Biochemist: What surface does this minibinder cover on its target, the DUF4625 domain-containing protein from Flavobacteriaceae?

The target is: MKRCIFLIAVLVLANFSCTDQDDDLAAVNIRVKNVSGLVFDSVLVGESTEAFTDLVPDDYSEYQEFDTAYTYAFIQITSGEEIYTLQPIDFVGETPLPFGFYTYELDVTDTGTVLLTFVID

The starting design is: SEEREKREREDILLIIYHIILIIGSILILIIYGDGELSEKQKLILYILIIINTYKIIKITKRIIQYRELAQQ

Structure prediction before any mutation:
């Protein structure tokens, strides 16, 4: 009786000890890398209301969790008084990203065009 | 990349951990099941087996999805 209760308690406690790693891989985690020569004061991705902020050239943001994301997204970059956008044209037939960790590398050309390069981390 | 391969190795180790928990639960049921376990204790062990099986399936799907995306 006491040995059985102890063994069961150990198994139950062992089941609780692994929760954090399972949770970390239960979301689509997106970060931004600034590969331009501009300072990004804010970057909005998709329909998110939480911006990535204060990215100097070659800097990475922290990851943010998304319910759904794709290899491309709507991007709005604010740098000083300038606003640069990327409006993707076609989402039809696209498969959403599996849960994991991804980087959108963002550049702004001399003409003000936003370029997105998708990276699997 | 090395980070992706590291995360996959960690997922595989997590699968093995859940398999060990299932085996442990089954062994307790086999060794002590006739007379030393209450019905509540048996129910707890059955629930642990189900939860760990579900987690193995979920992690395996995640590994497959990453591998398919990386090969595109």
């Amino acid at each position: 009786m006491k040995r059985c209760i102890f063994l069961i308690a150990v198994l139950v406690l062992a089941n609780f000890s692994c929760t954090d790693q399972d949770d970390d891989l239960a979301a689509v985690n997106i970060r931004v890398k600034n590969v331009s020569g501009l300072v990004f004061d804010s970057v909005l991705v998709g329909e998110s209301t939480e911006a990535f902020t204060d990215l100097v050239p070659d800097d990475y943001s922290e990851y943010q969790e998304f319910d759904t994301a794709y290899t491309y997204a709507f991007i709005q970059i604010t740098s000083g008084e300038e606003i640069y956008t990327l409006q993707p044209i076609d989402f039809v037939g696209e498969t959403p990203l599996p849960f994991g960790f991804y980087t959108y590398e963002l550049d702004v050309t001399d003409t003000g065009t936003v370029l997105l390069t998708f990276v699997i981390d | 990349s090395e980070e992706r391969e590291k995360r996959e190795r960690e997922d595989i180790l997590l699968i093995i951990y859940h398999i060990i928990l299932i085996i442990g639960s089954i062994l307790i049921l086999i060794i002590y099941g006739d007379g030393e376990l209450s019905e509540k204790q048996k129910l707890i062990l059955y629930i642990l087996i189900i939860i760990n099986t579900y987690k193995i399936i979920k992690i395996t799907k995640r590994i497959i999805q990453y591998r398919e995306l990386a090969q595109q």

Structural biologist: Its two helices cover the target's hydrophobic N-terminal helix, the acidic stretch after it, and a patch around Pro98 and Ile120. Every outcome here is computed from predicted structures, and neither structures nor binding are measured.

Biochemist: What do Y17F, H18Q and L21K do?

Structural biologist: Together they are predicted to be helpful, giving a new working design. In the binder's first helix, Leu21 only grazed the target, whereas Lys21 lies along its Leu11, Ala14 and Asn15, hydrogen-bonds to Asn15 and forms a salt bridge with Asp20. Lysine's greasy stem and charged tip seem suited to this boundary. Gln18 also hydrogen-bonds to target Asp20, while Phe17 trades a backbone hydrogen bond for packing on that loop.

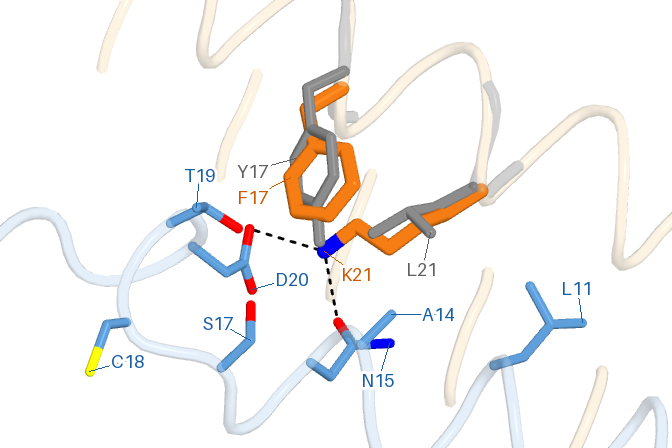
L21K and Y17F near target Leu11, Asn15 and Asp20, with old side chains gray, new ones orange and target residues blue. Each close-up shows one of several predicted models, with close polar atoms joined by dashes; the text counts only contacts that most of the models share.

Biochemist: And K21L, Q41R, I59V and R62S?

Structural biologist: That mutant is less likely to bind, by the model, and is dropped. It removes the salt bridges from binder Lys21 and Arg62 to target Asp20 and Asp22. That may matter, but there is no reliable pose to inspect.

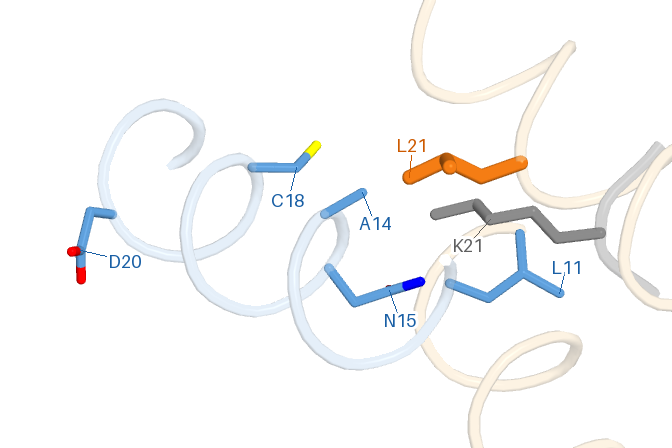
K21L beside target Leu11, Asn15 and Asp20.

Biochemist: What about E3N with Y66M?

Structural biologist: The pair is predicted to be helpful and is kept. Binder Met66 still rests on target Pro98 but loses tyrosine's hydrogen bond to the Phe99 backbone, while binder Leu69 gains target Tyr102. Asn3 only brushes target Asp121, as Glu3 did, though removing a negative charge there may help.

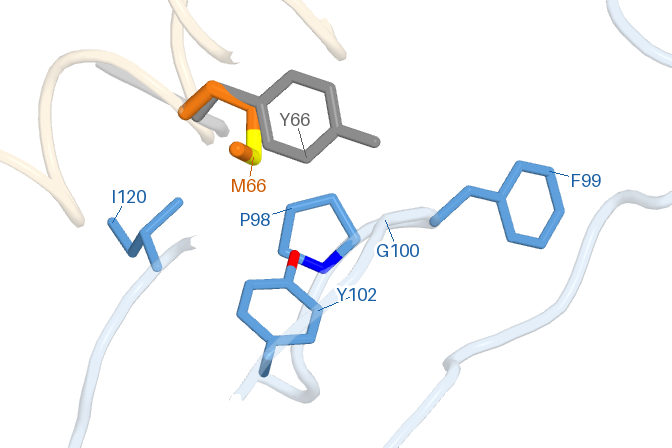
Y66M near target Pro98, Phe99 and Tyr102.

Biochemist: How do G24I, Y32G and L37I fare?

Structural biologist: They are predicted to be harmless, with no real gain, so the working design stands. Binder Ile24 gains packing on target Leu11, Gly32 gives up tyrosine's contact with Cys4, and Ile37 touches Cys4 as leucine did. Gain and loss may cancel.

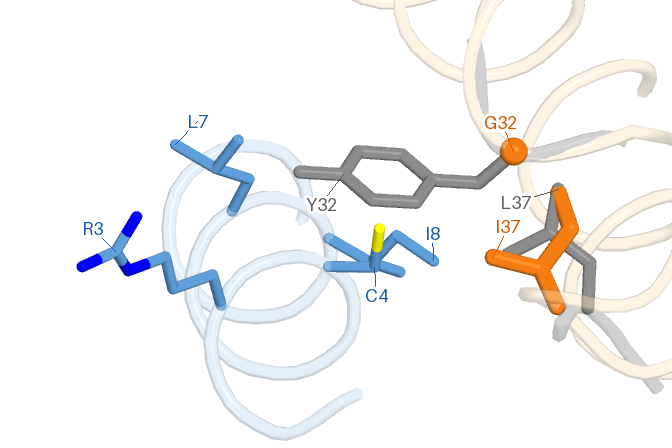
L37I and Y32G around target Cys4.

Biochemist: Suppose we take R7Q, I28V, L37I and Q65A.

Structural biologist: By the model, this mutant is more likely to bind, and all four edits carry forward. Binder Gln7 hydrogen-bonds to the target's Phe99 backbone, where arginine lay against Phe101. Small Ala65 settles onto target Pro98, which glutamine hardly reached, and Met66 gains target Tyr102. Val28 and Ile37 keep their predecessors' contacts. No edit can be credited alone.

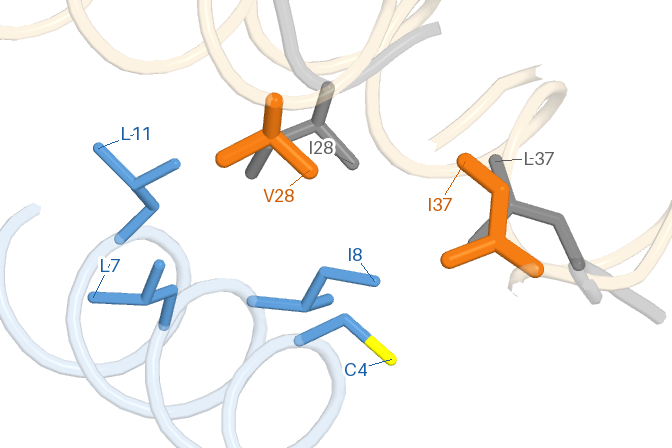
I28V and L37I against target Cys4, Leu7 and Ile8.

Biochemist: What happens with K21R, E36N, I44E and I59F?

Structural biologist: They are predicted to be very harmful and are discarded. No dependable pose emerges, so I can only speculate. Binder Arg21 keeps the charge but changes the tip's shape, Glu44 puts an acid near the target's greasy Ile8 and Val12, and Phe59 adds bulk near its Asp22.

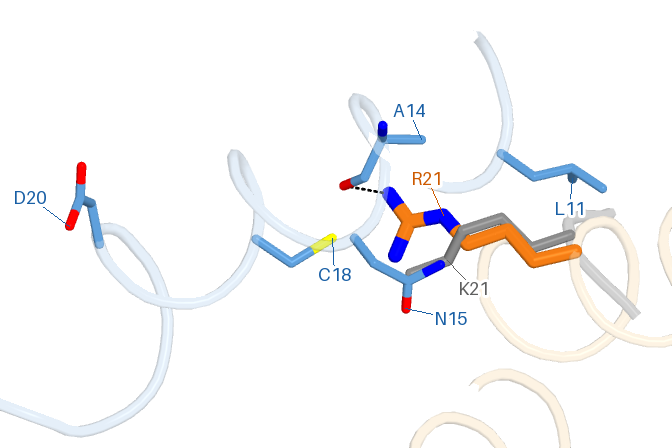
K21R near target Ala14, Asn15 and Asp20.

Biochemist: And Q41Y, L69F and A70I?

Structural biologist: This set is predicted to be harmful, so we leave it. Binder Phe69 reaches target Thr71 but loses Tyr102, and its neighbours Ala65 and Met66 come off target Pro98 and Tyr102. The ring may fit this patch less well than leucine. Tyr41 keeps glutamine's contact with target Ile8, and Ile70 finds no stable partner.

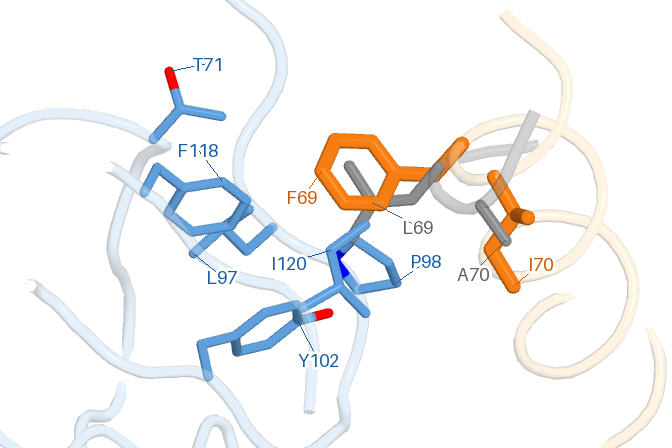
L69F and A70I by target Thr71, Pro98, Tyr102 and Ile120.

Biochemist: What comes of Q7R, K58Y and R62A?

Structural biologist: The mutant is far more likely to bind, by the model, and becomes the working design. Restored binder Arg7 leaves the Phe99 backbone to lie against target Asp24 and Phe101 and hydrogen-bond to the Asp121 backbone. Tyr58 exchanges lysine's salt bridges to target Asp22 and Asp23 for a hydrogen bond to the Leu25 backbone, while Ala62, like Arg62, makes little contact. Binder Asp11 gains a backbone hydrogen bond with target Asp22, although it and Glu10 now sit near that like charge. I infer that the loop's fit matters more than simple charge pairing.

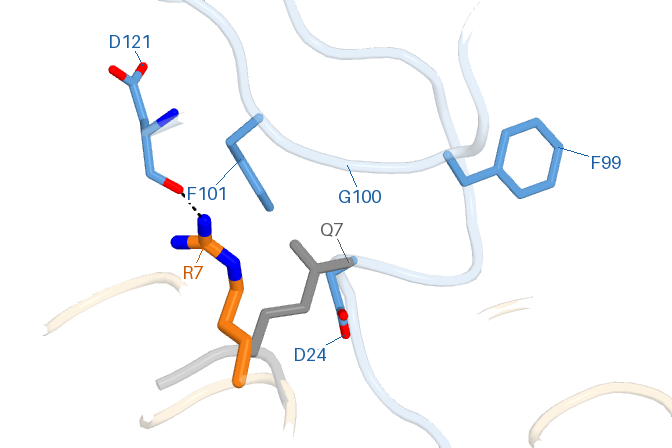
Q7R among target Asp24, Phe99, Phe101 and Asp121.

Biochemist: How about E10Y, D11L, E36G and I44V?

Structural biologist: The prediction is that they are very harmful, and none is kept. The like charges go, binder Tyr10 hydrogen-bonds to target Gln21, and Leu11 packs against Leu25 and Phe99. But the backbone bond to target Asp22 disappears, and binder Leu14 loses Asp20 and Asp22, suggesting a poorer grip on the loop. Gly36 and Val44 remain peripheral.

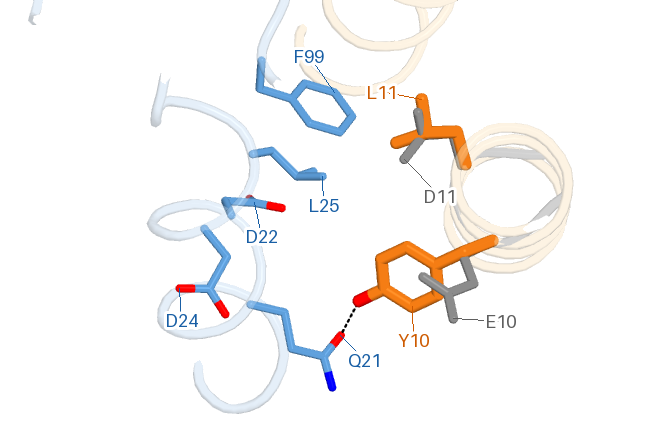
D11L and E10Y near target Gln21, Asp22, Leu25 and Phe99.

Biochemist: What do Q18H and A65Q give?

Structural biologist: A mutant much less likely to bind, by the model, so both reversions are dropped. Binder His18 loses glutamine's hydrogen bond to target Asp20, and Asp11 loses its bond with Asp22. Gln65 still contacts target Pro98, so the loop is the likelier source of trouble.

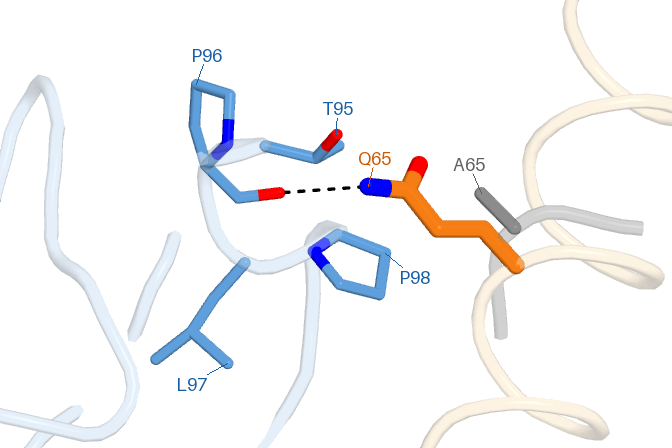
A65Q beside target Pro98.

Biochemist: And L14K with A70L?

Structural biologist: These are predicted to be very harmful and are set aside. Binder Lys14 gains a salt bridge to target Asp23 but gives up leucine's packing along Asp20, Gln21 and Asp22. Leu70 makes fuller contact with target Ile120, which apparently cannot compensate.

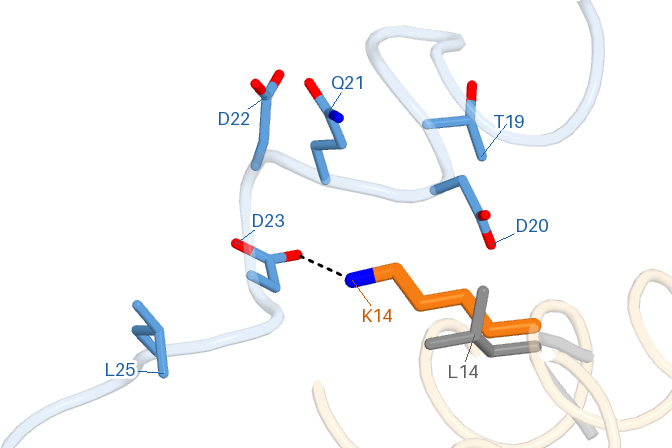
L14K along the target loop from Thr19 to Asp23.

Biochemist: What is the outcome for D11E and A70M?

Structural biologist: Binding is far less likely, by the model, and the working design stays. Binder Glu11 keeps the charge and the contact with target Leu25, but loses the backbone bond with Asp22, so aspartate's shorter reach may matter. Met70 packs against target Ile120, though its share in the outcome is unknown.

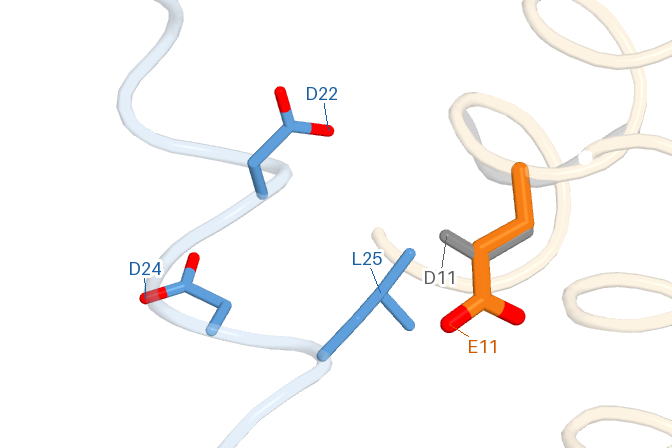
D11E near target Asp22, Asp24 and Leu25.

Biochemist: What about K21I and I37V?

Structural biologist: They too are predicted to be very harmful and are not adopted. Binder Ile21 still touches target Ala14 and Asn15, but loses Leu11 and can form neither the hydrogen bond nor the Asp20 salt bridge. Val37 retains target Cys4, which points suspicion toward binder position 21.

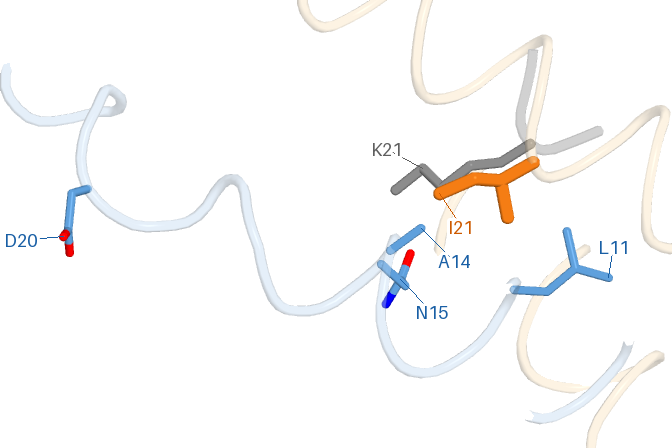
K21I beside target Leu11, Ala14, Asn15 and Asp20.

Biochemist: How do K55Q and M66I do?

Structural biologist: The model makes this mutant much less likely to bind, so it is dropped. Neutral Gln55, in the binder's second helix, loses lysine's salt bridge to target Asp20. Ile66 adds target Pro98 to Tyr102, but binder Arg7 comes away from target Asp24 and Asp121. Either edit could be responsible.

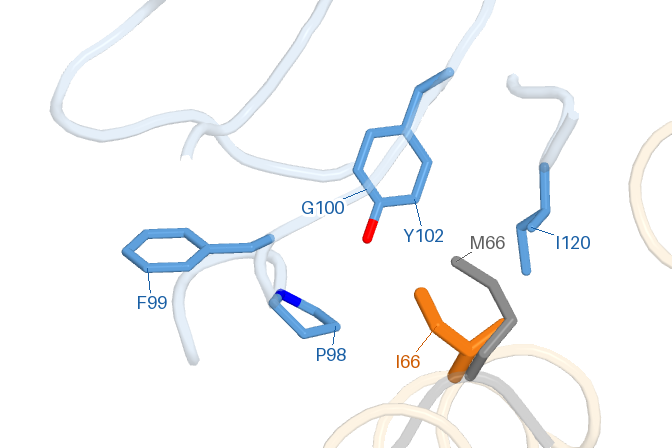
M66I near target Pro98 and Tyr102.

Biochemist: And S1R, R4F, L48M and Y58W?

Structural biologist: Together they are predicted to be very harmful and are discarded. Binder Trp58 lacks tyrosine's hydrogen bond to the target's Leu25 backbone, and Met48 keeps Leu11 and Val12 but loses Asn15. Phe4 stays on target Ile120, while Arg1 has no lasting contact. The whole pose moves, which makes blame hard to place.

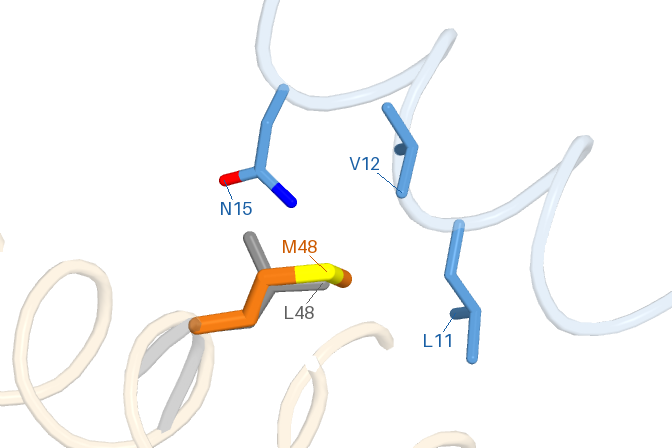
L48M near target Leu11, Val12 and Asn15, with the old binder laid onto the new pose.

Biochemist: What follows from Q41T and K55R?

Structural biologist: The pair is predicted to be harmful, and we keep neither. Binder Arg55 preserves the salt bridge to target Asp20 and adds a hydrogen bond to Asn15, while Thr41 still meets Ile8. However, binder Lys21, Val28 and Leu45 each lose some packing on the target helix, which may outweigh the new bond.

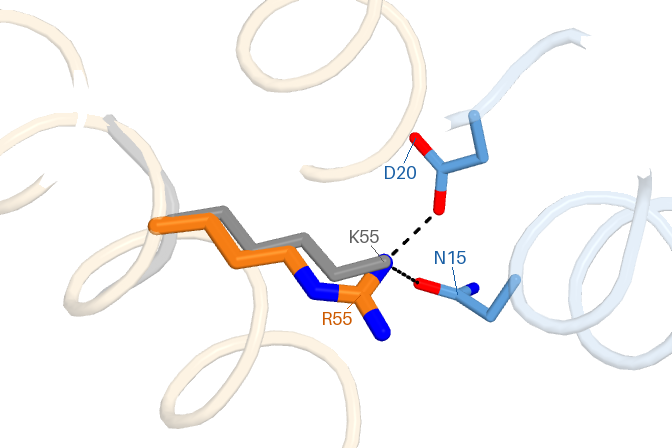
K55R beside target Asn15 and Asp20.

Biochemist: What if we make F17K and K21L?

Structural biologist: That mutant is less likely to bind, by the model, and is not kept. Binder Lys17 hydrogen-bonds to target Ser17 and the Ala14 backbone instead of packing on Asp20. Leu21 loses the Asn15 hydrogen bond and the Asp20 salt bridge, so the relocated lysine seems a poor substitute.

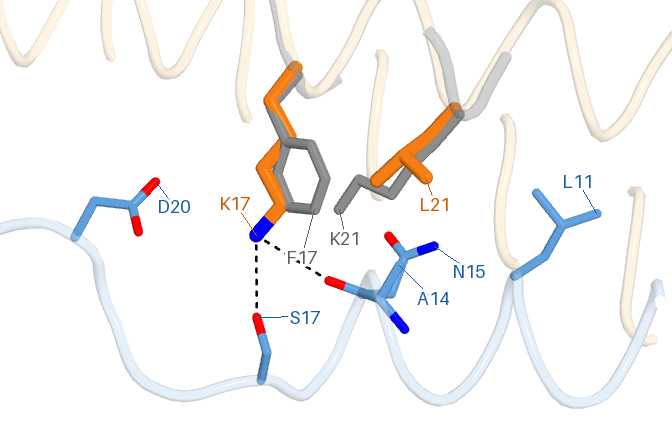
K21L and F17K near target Ala14, Asn15, Ser17 and Asp20.

Biochemist: And L14V, Y32F and I44L?

Structural biologist: They are predicted to be harmful, leaving the working design unchanged. Binder Phe32 adds target Leu7 to Cys4, and Leu44 packs more fully on Val12. But shorter Val14 only skims the loop leucine covered, and binder Asp11 loses its bond with target Asp22, probably the greater cost.

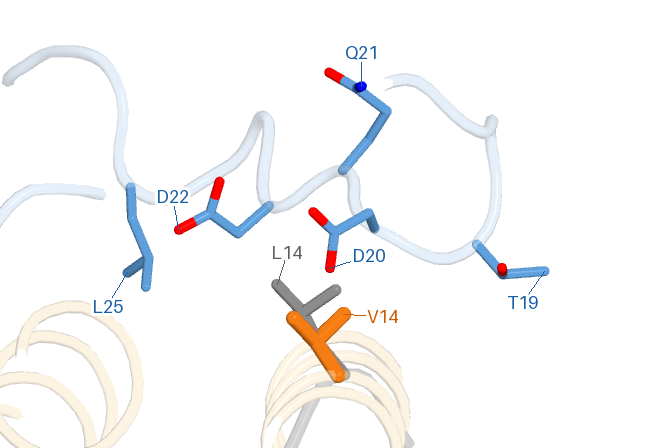
L14V beside target Thr19, Asp20, Gln21 and Asp22.

Biochemist: Which design comes out best overall?

Structural biologist: The one reached with Q7R, K58Y and R62A. By the model it is far more likely to bind than the start, and its predicted interface is confident.

Its sequence is: SENREKREREDILLIIFQIIKIIGSILVLIIYGDGEISEKQKLILYILIIINTYKIIYITKAIIAMRELAQQ

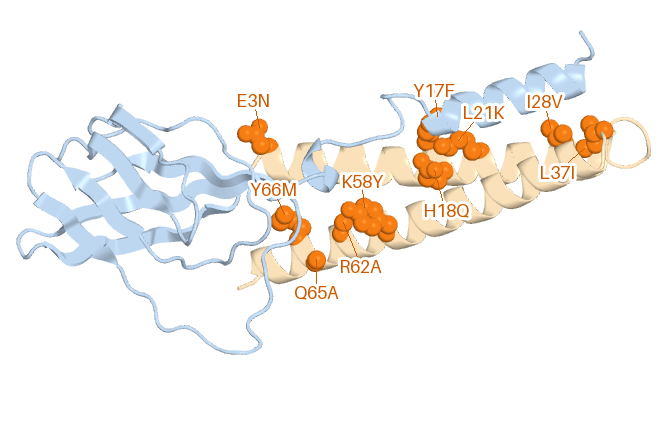
The final complex, with the target pale blue, the binder pale orange and side chains that differ from the start as orange spheres.

Biochemist: So what does this target want from a binder?

Structural biologist: The predictions favor a close fit to its acidic loop. Binder Lys21 and Lys55 pair with target Asp20, Gln18 hydrogen-bonds to it, and Leu14 and Phe17 supply hydrophobic packing alongside. Short Asp11 and the hydrogen-bonding Tyr58 hold the stretch from target Asp22 to Leu25, and long Arg7 spans target Asp24, Phe101 and Asp121.

On the target's N-terminal helix, they favor hydrophobic binder residues such as Val28, Ile37, Leu45 and Leu48, with polar Asn52 facing target Asn15. The patch around target Pro98 and Tyr102 suits small Ala65, flexible Met66 and aliphatic Leu69.

They argue against replacing binder Asp11, Leu14, Lys21 or Lys55, even with similar residues, and against enlarging Ala70. Extra salt bridges or packing do not appear to repay a loosened loop. Since edits always come in groups, each of these preferences remains an inference.